# A minibinder for an excinuclease ATPase subunit

Our target is the excinuclease ATPase subunit from Comamonas.

Target sequence: MNALKYACALLLVCGSLGAAHARDTQLLVPLDEVIQMGLADGKLDGSVTFHLSGAAAPAVKEALGDDVSNKKTNGVGKDDLTACRWAALSALIAFQASAKKRGADAVVDMHSVYKGNNVKDPVNFECHAGNIVVGVALKGSYAKTR

Starting binder sequence: SEEARAMARMLSEAMDEFLKEFFEGDRDKFMAKYEDDEELQRLLREAEDGFDDELFYKTLKRYMLRRYGVKFPDSMTADQFYELVKLA

Folding the sequences together gives this model.
Amino acid sequence: MNALKYACALLLVCGSLGAAHARDTQLLVPLDEVIQMGLADGKLDGSVTFHLSGAAAPAVKEALGDDVSNKKTNGVGKDDLTACRWAALSALIAFQASAKKRGADAVVDMHSVYKGNNVKDPVNFECHAGNIVVGVALKGSYAKTR
Amino acid sequence: SEEARAMARMLSEAMDEFLKEFFEGDRDKFMAKYEDDEELQRLLREAEDGFDDELFYKTLKRYMLRRYGVKFPDSMTADQFYELVKLA
């Protein structure tokens, strides 16, 4: 990539662009839809269950730590809901992998910690959609329940 | 213009590479690659609890400079970057 050539091209294009305005749209999206999507396309294998804070969850026999999954996807050219589901699926895939390494079979007390704000909802995860990026910041606690 | 669309495609691809490397790859290995860049380290740590567009754009600009040697115009805003990549 020729830095000088691209710097000149960026400058020329900048003068002809439209008038976008910054946004940070909060969406509350059912987590179950993402779980079903992940199971259907094989990205989730069912070995680890996911439970939002306040939702029904199996009894915890052993607590195996916690984690935050901060996942972003390219939101340009996608509707917010679709991008939100993909960002959340990426987070669930990461939670699944880490849970397996720890010997956990569940991730419980899941909630958003986006920009340090705890948002708990027993049905929905919190997604934030800007013009450029769409993402989630989900905290979860690993547990052995079986 | 066709030149603008080609630029938009290149930037969109670079953005996707960054998102993949940082969020889907080995974060510790990624951070170690740029350990001598205090500004990039600070931006990546600030983003640990989530990116908004503004923080993402600042981080991407520094990444593009370090990864590809591409410097964005000082006057270019996150909104203008968005309008450009939308052309892809």
């Amino acid at each position: 990539m020729n830095a000088l050539k691209y710097a000149c091209a960026l400058l020329l294009v900048c003068g002809s662009l439209g008038a976008a305005h910054a946004r940070d749209t909060q969406l509350l999206v059912p987590l179950d839809e993402v779980i079903q999507m992940g199971l259907a396309d094989g990205k989730l294998d069912g070995s680890v269950t996911f439970h939002l804070s306040g939702a029904a969850a199996p009894a915890v026999k052993e607590a195996l730590g916690d984690d935050v999954s901060n996942k972003k996807t390219n939101g340009v050219g996608k509707d917010d809901l679709t991008a939100c589901r993909w960002a959340a699926l990426s987070a669930l895939i990461a939670f699944q992998a880490s849970a397996k390494k720890r010997g956990a079979d569940a991730v419980v007390d899941m909630h958003s910690v986006y920009k340090g704000n705890n948002v708990k909802d027993p049905v929905n995860f919190e997604c934030h959609a800007g013009n450029i990026v769409v993402g989630v910041a989900l905290k979860g606690s690993y547990a052995k329940t079986r | 213009s066709e030149e603008a669309r080609a630029m938009a495609r290149m930037l969109s691809e670079a953005m996707d590479e960054f998102l993949k490397e940082f969020f889907e790859g080995d974060r510790d290995k990624f951070m170690a690659k740029y350990e001598d860049d205090e500004e990039l380290q600070r931006l990546l740590r600030e983003a640990e609890d989530g990116f908004d567009d503004e923080l993402f754009y600042k981080t991407l600009k520094r990444y593009m400079l370090r990864r590809y040697g591409v410097k964005f115009p000082d006057s270019m805003t996150a909104d203008q970057f968005y309008e450009l990549v939308k052309l892809a």

Every structure and binding outcome we discuss comes from computational prediction, and none has been measured.

## The target strands at N70 and V133

We begin with R27K, in the binder's second helix, where arginine only grazes target N70. In the prediction, this edit seems inconsequential for binding. The lysine finds no lasting partner, so there is probably little here for a conservative swap to change. The starting design remains our best so far, which we call the incumbent.

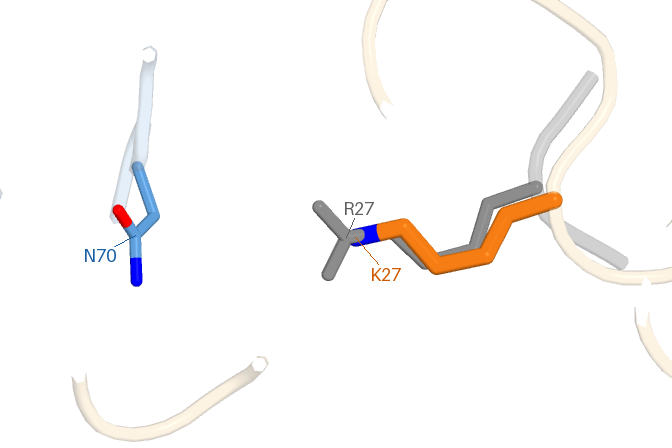
R27K beside target N70, with the old side chain in gray, the new one in orange and the target in blue. In every panel, a dashed line is a polar contact in that particular model; the discussion ignores those that don't recur across predictions.

The next mutant is F81L, in helix 5, where the binder's phenylalanine rests against target I132. The change does not appreciably alter predicted affinity. Leucine reaches I132 too, which suggests that this contact does not need an aromatic ring. We keep F81.

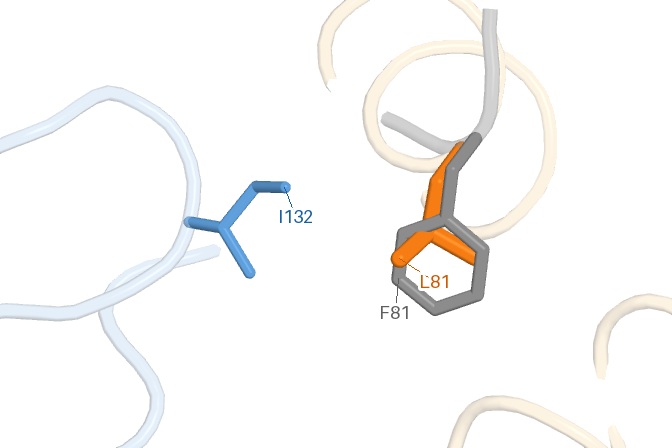
F81L at target I132, with the old binder superimposed on the new pose.

Now take L19F, in helix 1, where the binder's leucine leans on target N74. Following this edit, the modelled complex shows improved binding. Phenylalanine touches target K72, T73 and N74 on one strand and reaches across to I132 and V133, while the backbones of binder A47 and E48 gain hydrogen bonds to target K72. The broad ring likely spans a surface that leucine only partly covers. This mutant becomes the incumbent.

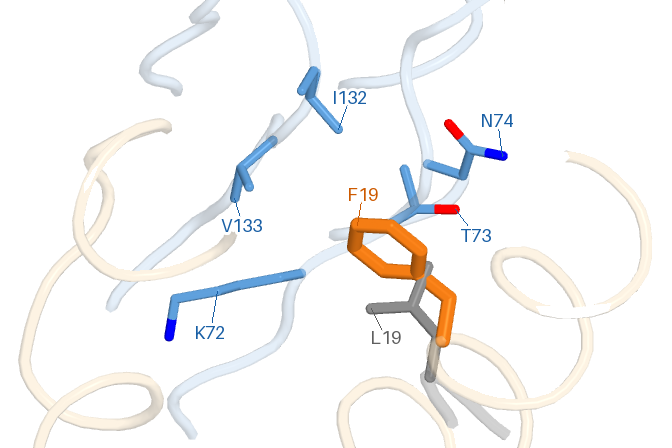
L19F with target K72, T73, N74, I132 and V133.

## The surface around target Y114 and I132

F51M sits in the loop before binder helix 4, where the ring lies against target K72, Y114, V136 and A137. With methionine present, the binder's hold is predicted to loosen greatly. Of those partners only K72 remains, and the binder shifts on the target. A flexible chain, although hydrophobic, apparently cannot stand in for the flat ring. We keep F51.

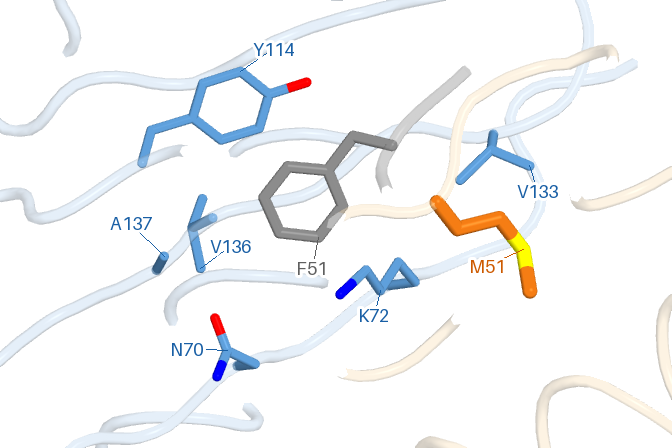
F51M among target K72, Y114, V136 and A137.

Our next mutant combines D16N in helix 1 with Y82K in helix 5. Binder D16 hydrogen-bonds to target N74, and binder Y82 nestles among target A20, V76, N131 and I132. Together the substitutions sharply reduce predicted affinity. The asparagine preserves the hydrogen bond, but the lysine retains only N131 and brings its positive charge near target R23. Lost packing and repulsion make Y82K the likelier culprit, though neither edit is tested alone. We take neither forward.

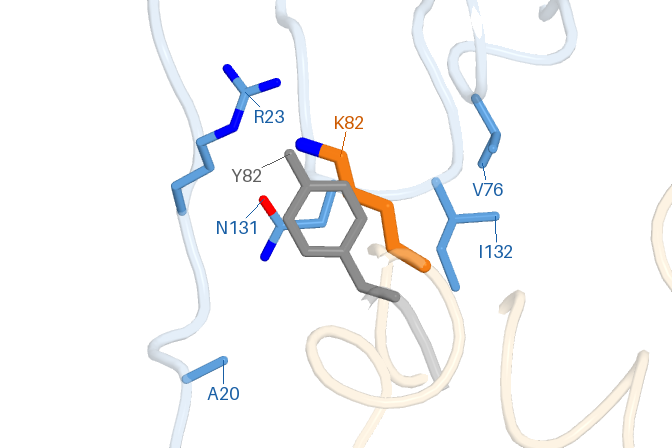
Y82K with target A20, R23, V76, N131 and I132.

Back in the binder's loop, D52P replaces an aspartate that just brushes target V133. For the modelled complex, this is a strongly affinity-reducing change. Proline makes no stable contact, and binder M15 and F19 both lose target I132. Since the aspartate touches so little, I suspect that proline's restricted backbone distorts the loop. D52 stays.

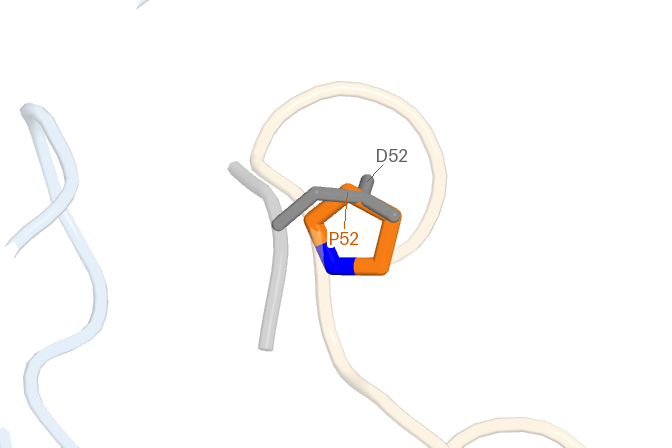
D52P, with no target residue near enough to be drawn.

D53Y and F56I come together in helix 4. Binder D53 fits against target G130, N131 and I132 and hydrogen-bonds to the backbone of N131, I132 and V133, while binder F56 covers target I132 and V133. Placed in the incumbent, the pair seems highly unfavorable to predicted binding. Tyrosine merely skims target A20 and I132, and isoleucine keeps only V133. A compact carboxylate can accept hydrogen bonds from a run of backbone amides, so losing it is a plausible cause, but we cannot separate that from losing the ring at 56. Both edits are dropped.

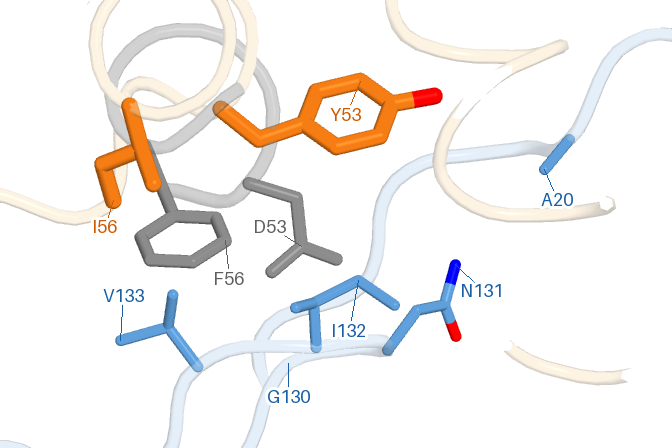
D53Y and F56I with target A20, G130, N131, I132 and V133.

## Target K72 and the N-terminal helix

At the end of binder helix 1, F23D replaces a ring that lies along target K72. This change increases the binder's computed affinity. Aspartate still touches K72, now with a salt bridge and a hydrogen bond to its backbone, and its own backbone bonds to target K71. Binder S12 and R27 also gain hydrogen bonds, to target N74 and N70 respectively. A lysine with accessible backbone probably suits a polar partner better than a bulky ring. F23D joins L19F in the incumbent.

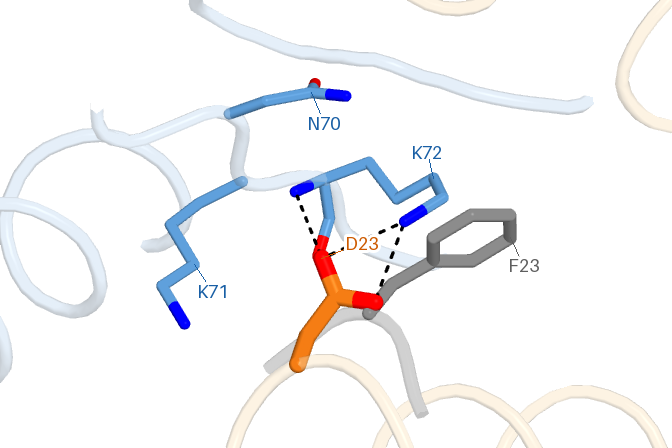
F23D beside target N70, K71 and K72.

We return to binder position 51 with F51N. In this incumbent, the phenylalanine contacts target K72, and its backbone hydrogen-bonds to target Y114. With asparagine in place, the binder's grip is expected to loosen severely. The new residue keeps the Y114 bond, adds one to the backbone of target H128 and touches V133, but binder D23 loses its salt bridge. Taken with the methionine result, this suggests that the site needs the ring's shape and bulk. F51 stays again.

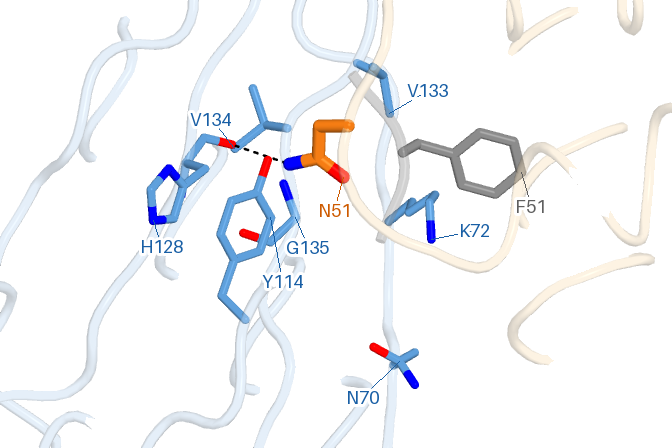
F51N with target K72, Y114, H128 and V133.

K71I concerns the binder's own K71, a loop residue in light contact with L10 of the target's helix. The substitution greatly reduces predicted affinity. Isoleucine only grazes target A7 and L10, and elsewhere the bond from binder S12 to target N74 disappears, as does the contact of binder F56 with target K72. The local contacts do not explain so large a loss. We keep the lysine.

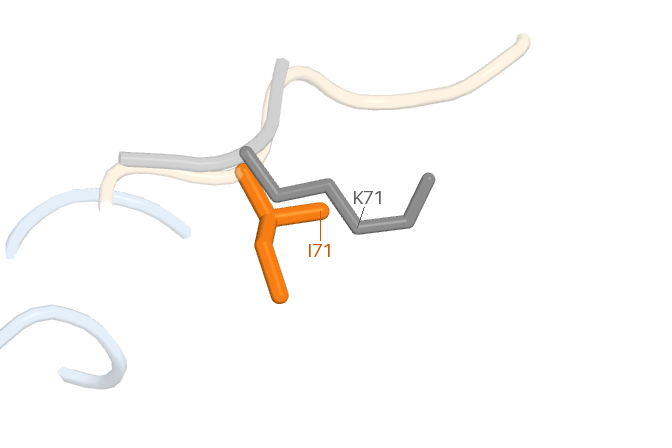
The binder's K71I edit, with no target residue close enough to appear.

L84F, in binder helix 5, replaces a leucine that meets target V13 and L17. In the computed complex, this mutant is essentially affinity-neutral. Phenylalanine keeps L17 and trades V13 for target L10, apparently exchanging one hydrophobic contact for a comparable one. The incumbent stands.

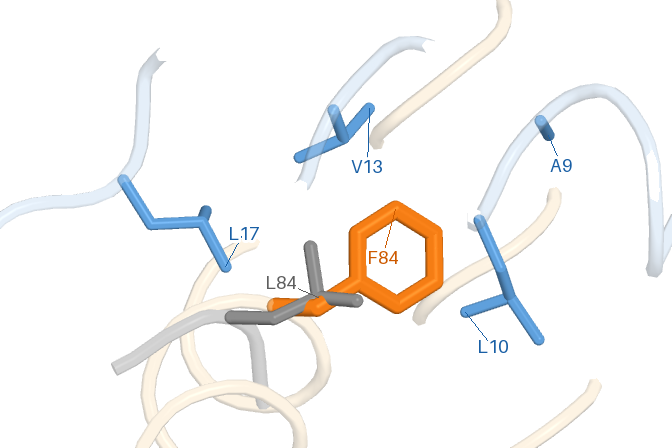
L84F near target A9, L10, V13 and L17.

Now consider D23G with R27P. Binder D23 holds the salt bridge to target K72, while binder R27 bonds to the backbone of target N70 and sits near the like charge of target K71. Following these edits, the complex shows improved binding in the prediction. The binder shifts, and its G23 and E24 both form backbone-to-backbone hydrogen bonds with target K72, with E24 also engaging target T73. Proline only brushes target K71.

Why might it pay to give up a salt bridge? Glycine may let the main chain approach the strand, and removing arginine may relieve repulsion, but we cannot credit either edit alone. Both enter the incumbent.

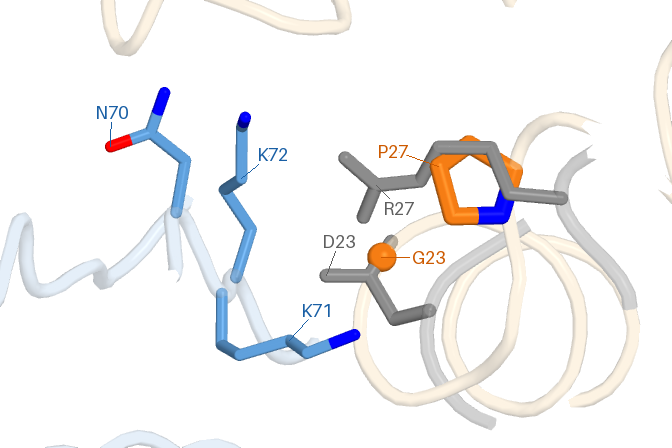
D23G and R27P alongside target N70, K71 and K72.

## The flanks of the binder's helices

The next mutant pairs Y57H in helix 4 with A78S in helix 5. Both original residues lie at the fringe of target I132. In the model, the pair seems to make little difference to binding. Histidine and serine touch I132 just as lightly, so both positions are probably peripheral. Neither edit is kept.

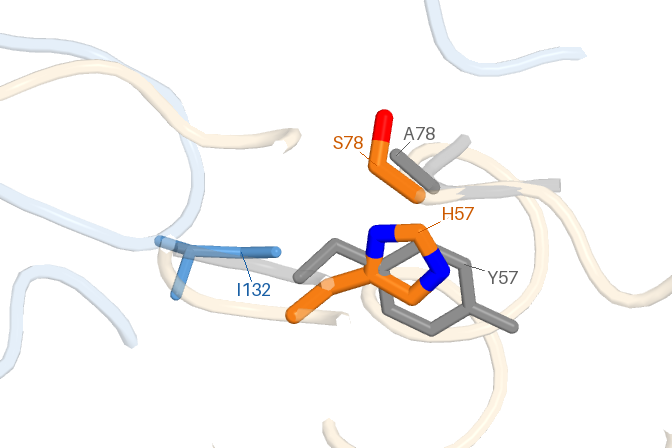
Y57H and A78S near target I132.

Near the binder's C terminus, L87V shortens a side chain that skims target L17. The change leaves computed affinity about where it is. Valine has no persistent contact, suggesting that the original touch contributes little. We stay with leucine.

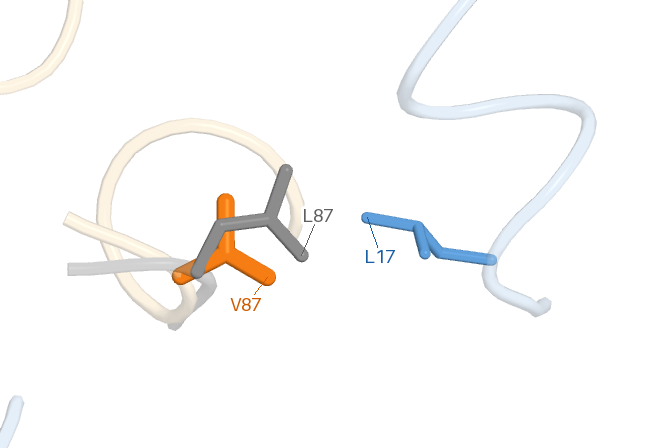
L87V beside target L17.

Also in helix 5, V85W replaces a valine seated against target V76. After this edit, the modelled complex shows impaired binding. Tryptophan reaches both V76 and N74 of the target, but binder M15 loses N74, and binder E83 loses its hydrogen bond to the backbone of target A20. The large ring may be making room at its neighbors' expense. V85 stays.

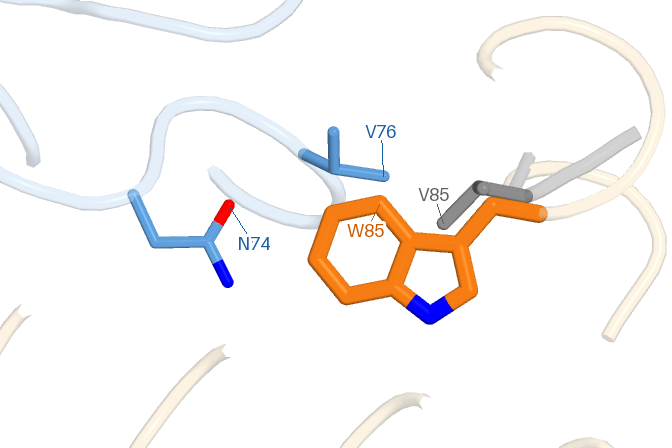
V85W with target N74 and V76.

A47S is in binder helix 3, where the alanine's backbone hydrogen-bonds to target K72. With serine there, the binder's hold is predicted to loosen. That bond disappears, leaving only glancing contact with target N70 and K72. Serine favors helices less than alanine does and may disturb the backbone's placement. We keep A47.

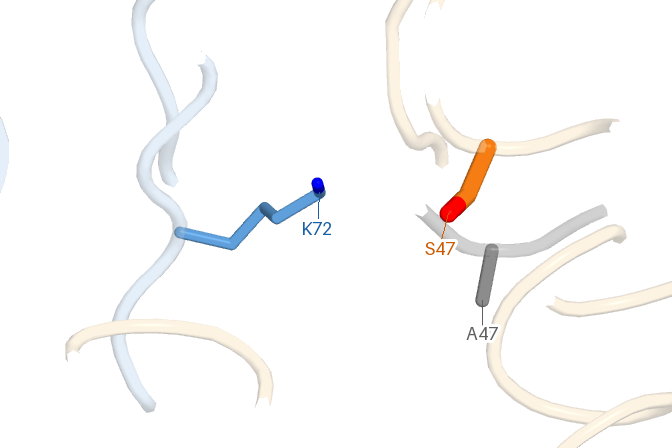
A47S next to target K72.

A4G lies near the start of helix 1, where the incumbent's alanine has no stable target partner. The substitution is about neutral for predicted affinity. Glycine has no partner either, so this end of the helix probably contributes little. We leave the edit behind.

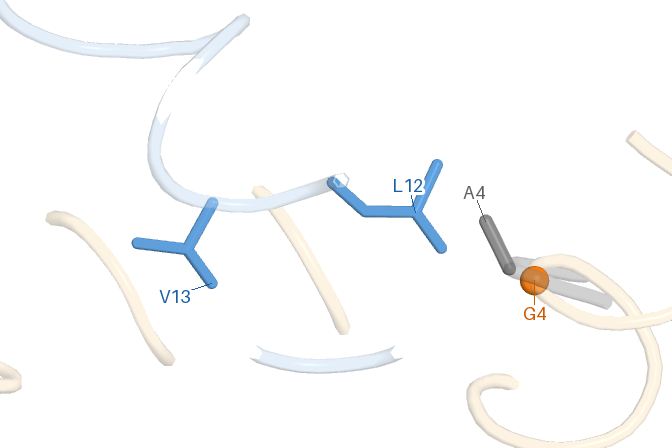
A4G with target L12 and V13.

In the same helix, E3A and M10R replace residues that make no lasting contact with the target in the incumbent. For the modelled complex, this is an affinity-neutral change. The alanine stays clear, while the arginine lies against target Y6 and hydrogen-bonds to it. The cost of ordering a long, solvated side chain may offset that gain. Neither edit is carried forward.

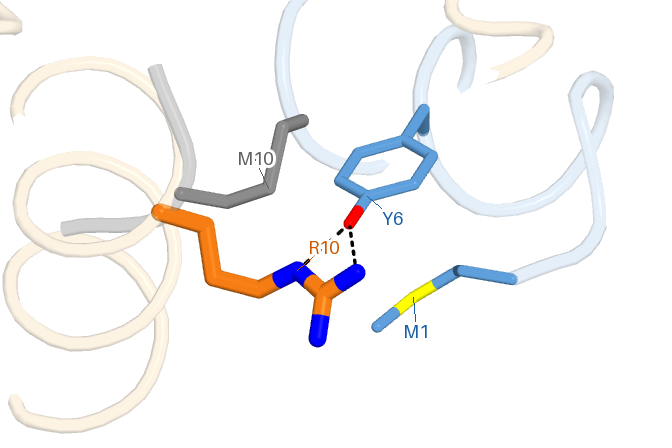
M10R near target M1 and Y6.

## The whole interface

Our best design overall is the mutant that introduces D23G and R27P. Relative to the start it carries L19F, F23G and R27P, and it is predicted to bind far better, with a confidently modelled interface.

Final binder sequence: SEEARAMARMLSEAMDEFFKEFGEGDPDKFMAKYEDDEELQRLLREAEDGFDDELFYKTLKRYMLRRYGVKFPDSMTADQFYELVKLA

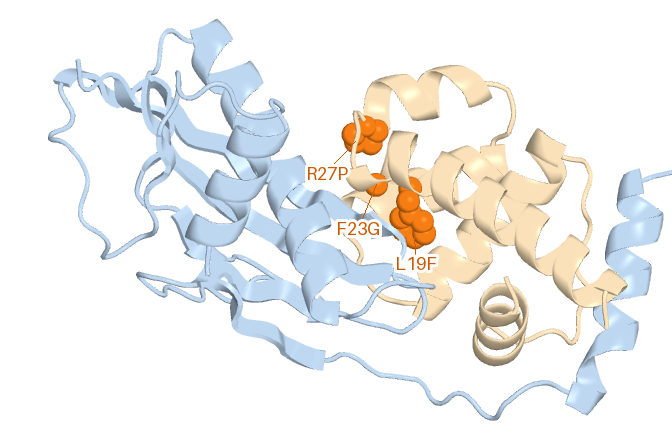
The whole final complex, with the target in pale blue, the binder in pale orange and the side chains that differ from the start as orange spheres.

So what does this target want? The predictions favor a binder that engages the N70–N74 strand together with the stretch from G130 to A137. They prefer phenylalanine at binder positions 19 and 51, where a ring can span both. They also favor backbone hydrogen bonds to target K72, with alanine at binder 47 and with glycine at 23 accompanied by proline at 27.

Binder D53 against the target's backbone, F56 beside it and Y82 between target V76 and I132 look worth preserving, though that evidence comes from paired edits. Binder 81 and 84 accept either leucine or phenylalanine, 85 does better with valine than tryptophan, and 3, 4, 10, 57, 78 and 87 tolerate the edits we have seen.

The predictions argue against removing the ring at binder 51 and, less directly, against a positive charge near target R23. They also disfavor proline at binder 52 and isoleucine at binder 71, so even a residue that hardly meets the target is not necessarily free to change.